# Substitutions in a minibinder against a Pyrobaculum protein

The target was the dinitrogenase iron-molybdenum cofactor biosynthesis domain-containing protein from Pyrobaculum.

Target sequence: MRILVPVEKPMGLESPISEEFGEAPYFAIVTDGGVQILTNEEVMRSFRHKWEAIVALKPDVVITKEIGRPAYQALRSRGVRIYLAEGATLKEVLEKLRRGELEEFPPELVHEPRHRH

Starting binder sequence: SEEEARERRIADEIIAGLREIYSEEPKGLSKREIFRLEEPLFAIAFNLEDPDLISEAFDALEELAAQ

The predicted pose of the binder on its target:
């Protein structure tokens, strides 16, 4: 199982959860083998759209405080479970996920696109 | 090619479906209901081989949702 979490600093399990998803400075990828942390640049550089880059990481689960409409729909359409992050650190949100204490990300909180000309 | 034409038609139908969903504002659909209607369209879109056509579906979503 691959768990994707946007984080503010590369501090392993002590990494603070980012308030941003697409603009998060880092992404933690959690597997049975441990925690891998990539920079936003490492994740996004090869892709035209942020949602493409996120899907390419092949997460099974995303835990985040916010998410935009394109990324939300891309992940959901591929069967990815998206949870609302409750906790300050990666360790805290992973423990809550394991205990079944996280809520599914509510559609009402998904960021809508703001500008169309 | 025949394959390119088929993929174009599928993308057009996905985008037409999105437009239909967003033309239904008078029905008072909740955000949850709208997302439920969109999800199968994007599931089909991810089966397209041409990534530009997949991107067109997401561009249409962004445009329609911003209205």
């Amino acid at each position: 199982m691959r768990i994707l979490v946007p984080v503010e600093k590369p501090m392993g399990l002590e990494s603070p959860i980012s308030e941003e998803f697409g603009e998060a400075p880092y992404f933690a990828i959690v597997t049975d083998g441990g925690v891998q942390i990539l920079t936003n640049e490492e994740v996004m550089r090869s892709f035209r759209h942020k949602w493409e880059a996120i899907v390419a990481l092949k997460p099974d689960v995303v835990i985040t405080k916010e998410i935009g409409r394109p990324a939300y729909q891309a992940l959901r359409s591929r069967g990815v479970r998206i949870y609302l992050a409750e906790g300050a650190t990666l360790k805290e949100v992973l423990e809550k996920l394991r205990r079944g204490e996280l809520e599914e990300f509510p559609p009402e909180l998904v960021h809508e696109p703001r500008h169309r000309h | 090619s025949e394959e390119e034409a088929r993929e174009r038609r599928i993308a057009d139908e996905i985008i037409a479906g999105l437009r239909e969903i967003y033309s239904e504002e008078p029905k008072g659909l909740s955000k949850r209901e709208i997302f439920r209607l969109e999800e199968p369209l994007f599931a089909i879109a991810f089966n397209l081989e041409d990534p530009d056509l997949i991107s067109e579906a997401f561009d249409a979503l962004e445009e329609l949702a911003a209205q």

All structures and binding effects here were predicted by computation, not measured in experiments.

## Step 1: p.Ser55Gln

With p.Ser55Gln in place, the target was predicted to be engaged about as well as by the parent, here the starting design. On binder helix 3, serine had hydrogen-bonded to target Arg48, whereas the longer glutamine bonded to target His49 and Trp51. Hydrogen bonds lost elsewhere may have offset this, and the parent stayed.

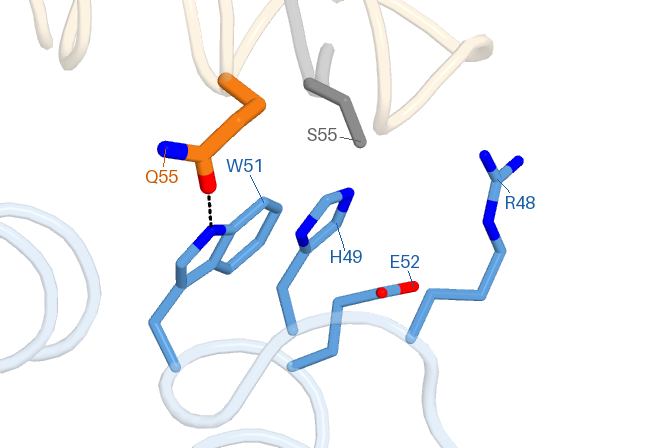
p.Ser55Gln, with the old side chain gray, the new one orange, and target Arg48, His49 and Trp51 blue. In every panel, a dashed line is a polar contact in that particular model; the text goes by what most predictions agree on, which may be fewer bonds.

## Step 2: p.Ile34Lys + p.Ala43Thr + p.Ser55Gln

As a result of p.Ile34Lys + p.Ala43Thr + p.Ser55Gln, predicted affinity increased, and this variant became the parent. Binder Gln55 again bonded to target His49 and Trp51. On binder helix 2, Ile34 and Ala43 had only grazed target Arg69 and Ser77, respectively, and their replacements made no lasting contact. Since p.Ser55Gln alone had been neutral, the contacts left the gain unexplained.

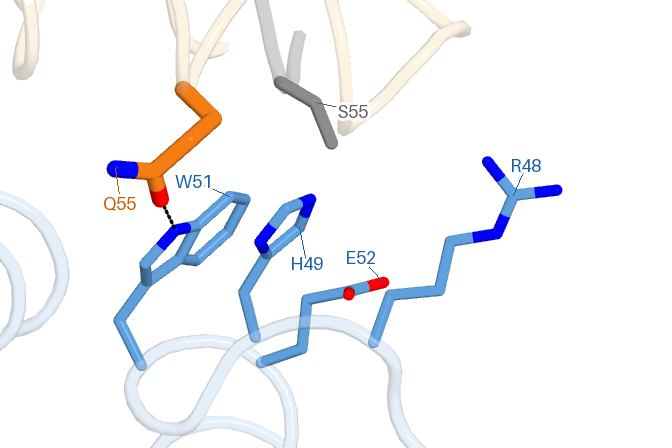
p.Ser55Gln beside target Arg48, His49, Trp51 and Glu52.

## Step 3: p.Lys31Asn + p.Gln55Lys + p.Phe58Val

Under p.Lys31Asn + p.Gln55Lys + p.Phe58Val, the modelled interaction was strongly disfavoured, and the parent was kept. The variant could not be placed reliably. Binder Lys31 had bonded to the backbone of target Val110, binder Gln55 to target His49 and Trp51, and binder Phe58 had covered target Trp51, Pro70 and Gln73. No substitution could be singled out.

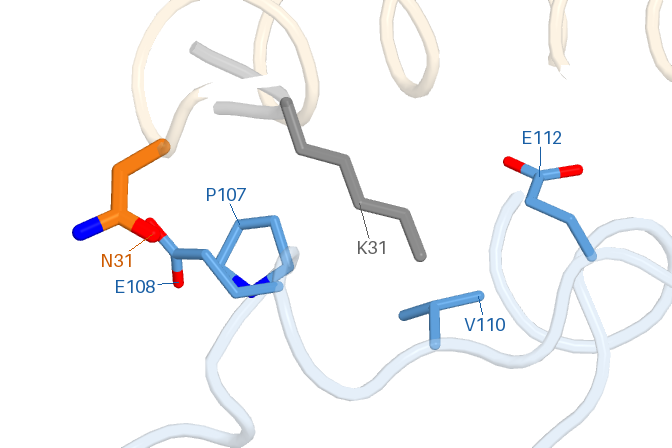
p.Lys31Asn overlaid on the parent's pose, near target Glu108, Val110 and Glu112.

## Step 4: p.Ile54Leu

Versus the parent, p.Ile54Leu was predicted to be a far weaker binder and was dropped. Ile54, on binder helix 3, had rested against target Trp51, but leucine gave no dependable complex. The two side chains differ only in where they branch, suggesting that shape mattered beyond hydrophobicity.

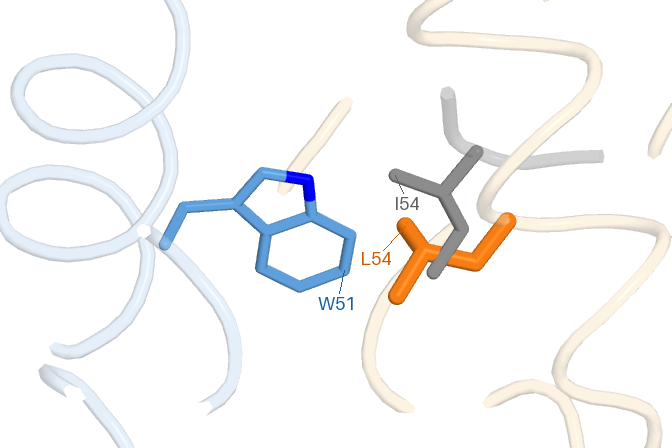
p.Ile54Leu beside target Trp51.

## Step 5: p.Phe42Tyr + p.Leu61Glu + p.Glu63Lys

As for p.Phe42Tyr + p.Leu61Glu + p.Glu63Lys, computed binding was much looser, so the parent remained. Binder Tyr42 still met target Gln73, and binder position 63 had no stable partner before or after. Binder Glu61 added a salt bridge to target Arg69, which leucine had simply leaned on, while binder Glu62 left target Pro113. Partly burying a charge may have cost more than the bridge returned, though this was not isolated.

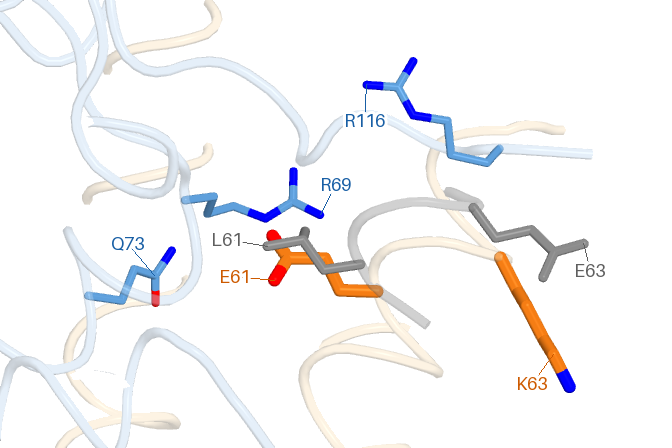
p.Leu61Glu + p.Glu63Lys with target Arg69, Gln73 and Arg116.

## Step 6: p.Phe35Leu

p.Phe35Leu gave what was expected to be a poorer binder than the parent, and was not kept. From binder helix 2, Phe35 had touched target Arg69, Tyr72, Pro107 and Val110. Leucine retained only Arg69 and Pro107, probably lacking the reach to span this patch.

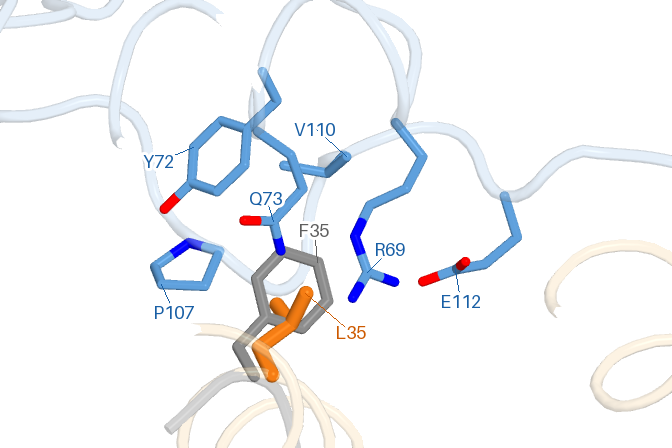
p.Phe35Leu among target Arg69, Tyr72, Pro107 and Val110.

## Step 7: p.Phe46Trp

With p.Phe46Trp in place, the target was predicted to be engaged better, and the substitution was carried forward. On binder helix 2, tryptophan kept phenylalanine's contacts with target Trp51, Ala74 and Ser77, gave up Gln73, reached Val55 and Arg78, and hydrogen-bonded to Ser77. Its larger ring and NH donor plausibly suited this partly polar surface. Binder Tyr22, Lys31 and Glu38 also gained hydrogen bonds.

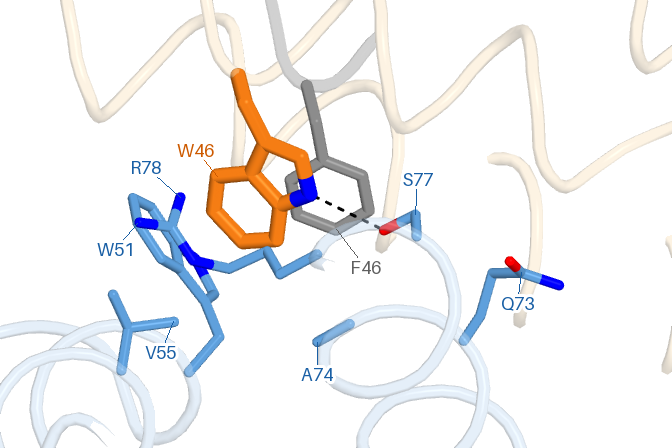
p.Phe46Trp among target Trp51, Val55, Ala74, Ser77 and Arg78.

## Step 8: p.Glu49Leu

As a result of p.Glu49Leu, computed affinity fell sharply, and the parent stood. Neither residue at this binder loop position held a contact with the target, so local contacts offered no explanation. The effect may have been indirect, as losses elsewhere included the hydrogen bond from binder Trp46 to target Ser77.

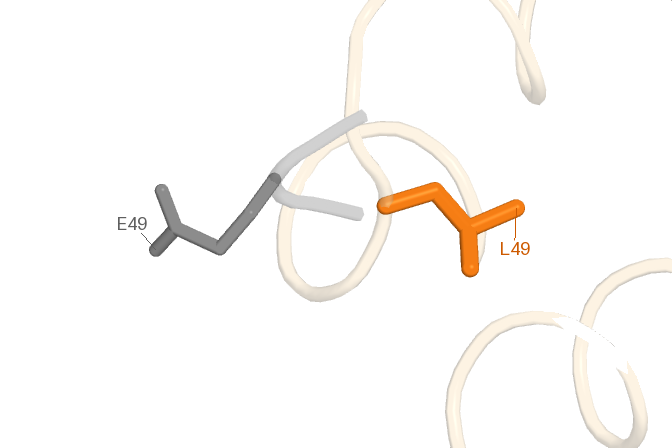
p.Glu49Leu, with the parent overlaid on the variant's pose and no target residue near enough to draw.

## Step 9: p.Lys31Val + p.Phe35Val + p.Pro51Tyr

Under p.Lys31Val + p.Phe35Val + p.Pro51Tyr, predicted binding was heavily disfavoured, and the variant was discarded. No convincing complex emerged. Valine could not reproduce binder Lys31's salt bridge to target Glu112, and was probably too short to replace binder Phe35. Binder Pro51 had lain against target Trp51, so any of the three could have contributed.

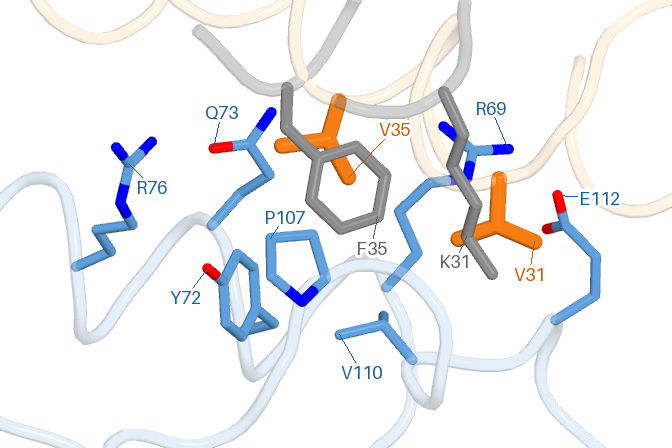
p.Lys31Val + p.Phe35Val near target Tyr72, Pro107, Val110 and Glu112.

## Step 10: p.Phe42Val

Versus the parent, p.Phe42Val was modelled as much the weaker binder and was set aside. Phe42, on binder helix 2, had pressed against target Gln73, and with valine the binding geometry became uncertain. Losing the broad ring was a plausible cause.

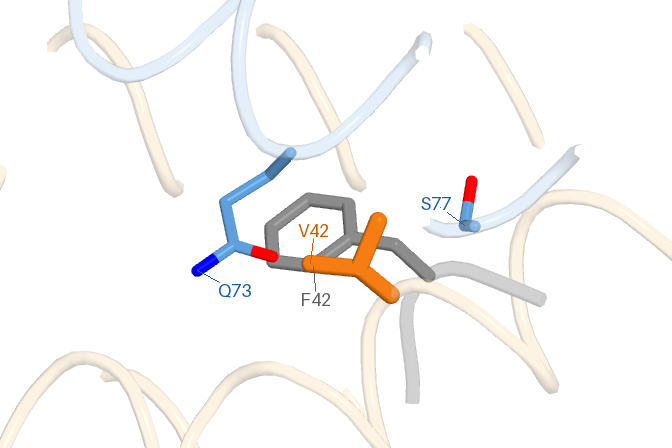
p.Phe42Val beside target Gln73 and Ser77.

## Step 11: p.Phe42Asn

For p.Phe42Asn, predicted binding was far looser, leaving the parent unchanged. The binder ring that had met target Gln73 was again gone, and no reliable placement was found. With both a polar and a nonpolar smaller residue faring badly, the position appeared to need bulk or aromatic character.

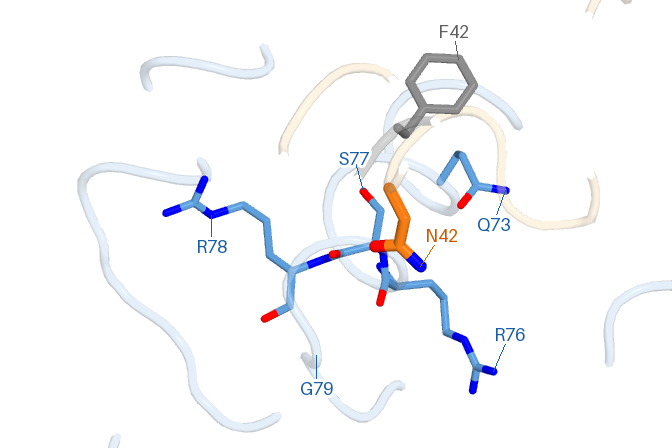
p.Phe42Asn overlaid on the parent's pose, near target Gln73, Arg76 and Ser77.

## Step 12: p.Glu38Tyr + p.Phe42Val + p.Gln55Asn

p.Glu38Tyr + p.Phe42Val + p.Gln55Asn gave a far poorer predicted binder, which was rejected. Its position on the target was unresolved. Tyrosine removed the charge that had paired binder Glu38 with target Arg69, and asparagine shortened binder Gln55's reach toward target His49. However, p.Phe42Val alone had already caused a large drop, so the other two could not be judged.

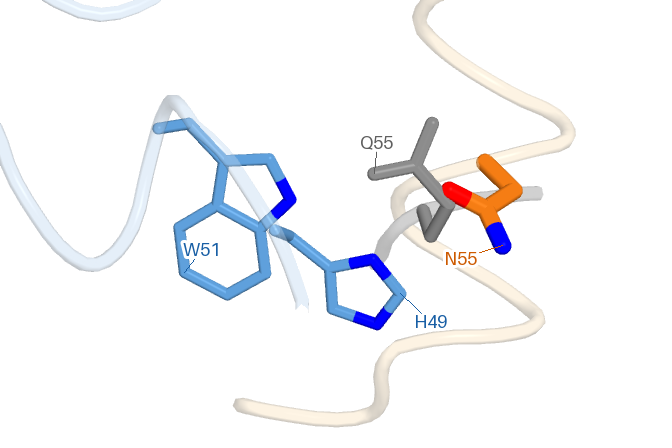
p.Gln55Asn overlaid on the parent's pose, near target His49 and Trp51.

## Step 13: p.Thr43Leu

With p.Thr43Leu in place, modelled engagement was far worse, and threonine stayed. In this parent, Thr43 on binder helix 2 hydrogen-bonded to the backbone of target Ser77. Leucine yielded no trustworthy complex, perhaps because it lacks the hydroxyl and needs more room.

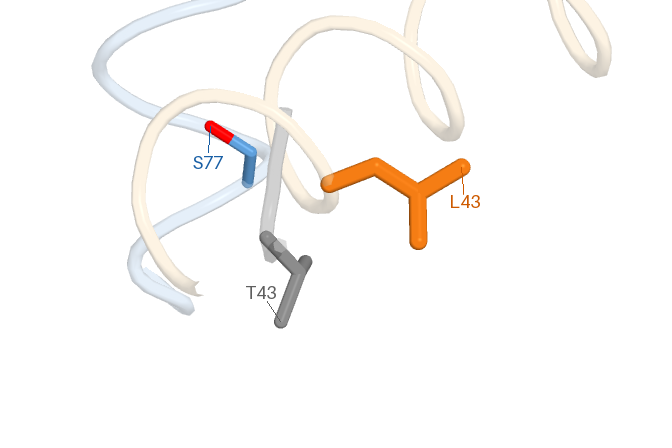
p.Thr43Leu overlaid on the parent's pose, beside target Ser77.

## Step 14: p.Phe35Met

As a result of p.Phe35Met, predicted affinity rose greatly, making this variant the parent. Binder Met35 touched target Arg69, Tyr72, Pro107 and Val110, just as phenylalanine had, while binder Lys31 lost a bond to the backbone of target Pro107. These contacts did not explain the gain. Possibly the flexible, unbranched methionine fitted more closely than a rigid ring while reaching further than leucine.

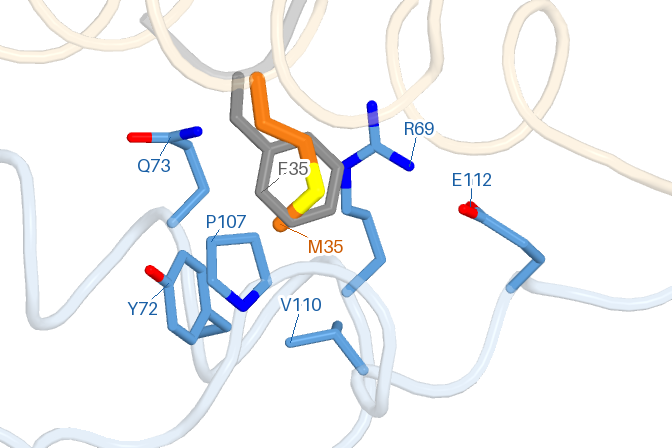
p.Phe35Met among target Arg69, Tyr72, Pro107 and Val110.

## Step 15: p.Tyr22Glu + p.Lys31Ser + p.Glu38His

Under p.Tyr22Glu + p.Lys31Ser + p.Glu38His, the computed interaction was strongly disfavoured, and the parent was retained. Binder Tyr22 and Glu38 had held target Arg69 by a hydrogen bond and a salt bridge, while binder Lys31 had paired with target Glu112. Disturbing both polar sites together may be why no clear binding mode remained.

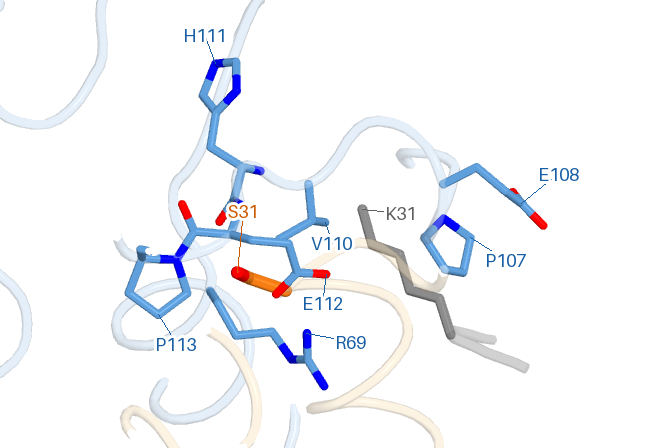
p.Lys31Ser overlaid on the parent's pose, near target Glu108, Val110 and Glu112.

## Step 16: p.Met35Phe + p.Thr43Ala + p.Trp46Phe

Versus the parent, p.Met35Phe + p.Thr43Ala + p.Trp46Phe was predicted to bind far more weakly and was not adopted. All three restored starting residues. Binder position 35 kept its partners, but binder positions 43 and 46 lost their hydrogen bonds to target Ser77, and the smaller ring no longer reached target Val55 or Arg78. This agreed with the earlier gains without showing each reversal's share.

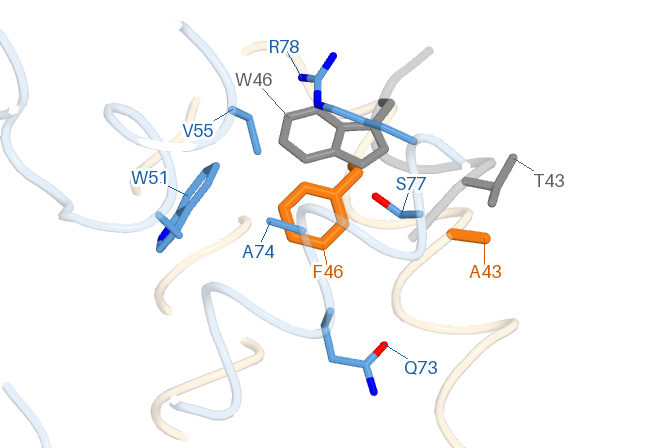
p.Thr43Ala + p.Trp46Phe near target Trp51, Val55, Ser77 and Arg78.

## Step 17: p.Lys31Arg + p.Glu38Met + p.Glu39Asp

As for p.Lys31Arg + p.Glu38Met + p.Glu39Asp, expected binding was much looser, and the parent stayed. The complex could not be modelled with confidence. Binder Lys31, Glu38 and Glu39 had formed salt bridges with target Glu112, Arg69 and Arg76, respectively. Methionine removed one charge, while the other substitutions kept charge but altered reach, and either effect could have mattered.

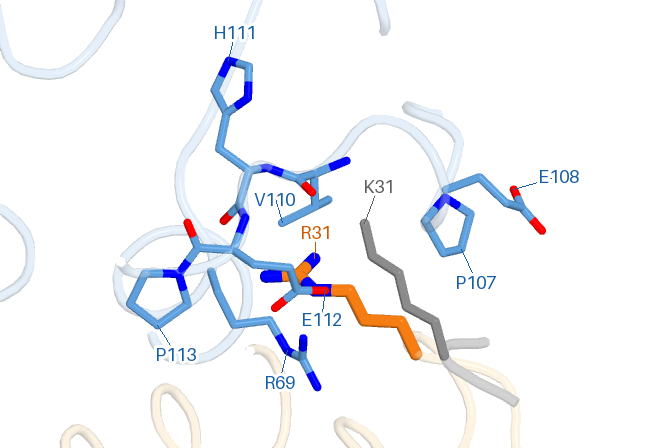
p.Lys31Arg overlaid on the parent's pose, near target Glu108, Val110 and Glu112.

## The resulting design and what the target favoured

The best design carried p.Ile34Lys + p.Phe35Met + p.Ala43Thr + p.Phe46Trp + p.Ser55Gln. It was predicted to bind far better than the starting design, with a confidently modelled interface.

Final sequence: SEEEARERRIADEIIAGLREIYSEEPKGLSKREKMRLEEPLFTIAWNLEDPDLIQEAFDALEELAAQ

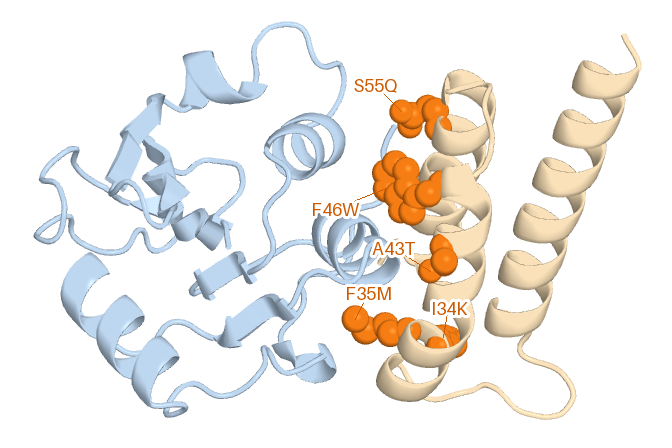
The whole final complex, with the target pale blue, the binder pale orange and the substituted side chains as orange spheres.

The predictions most clearly favoured two features of binder helix 2: a long, flexible methionine at 35, against target Arg69, Tyr72, Pro107 and Val110, and tryptophan at 46, covering target Trp51 and Val55 while bonding to Ser77. They also favoured keeping the binder's aromatic Phe42 against target Gln73, its small, hydroxyl-bearing Thr43 by target Ser77, and its branched Ile54 against target Trp51.

Support for the binder's charged Lys31, Glu38 and Glu39, opposite target Glu112, Arg69 and Arg76, and for its hydrophobic Phe58 and Leu61, was less direct, coming only from combined substitutions. Binder position 55 accepted serine or glutamine. The predictions argued against shrinking binder Phe42, disrupting the charge pairs, or placing leucine at binder positions 35, 43, 54 or even 49, a loop site with no stable target contact.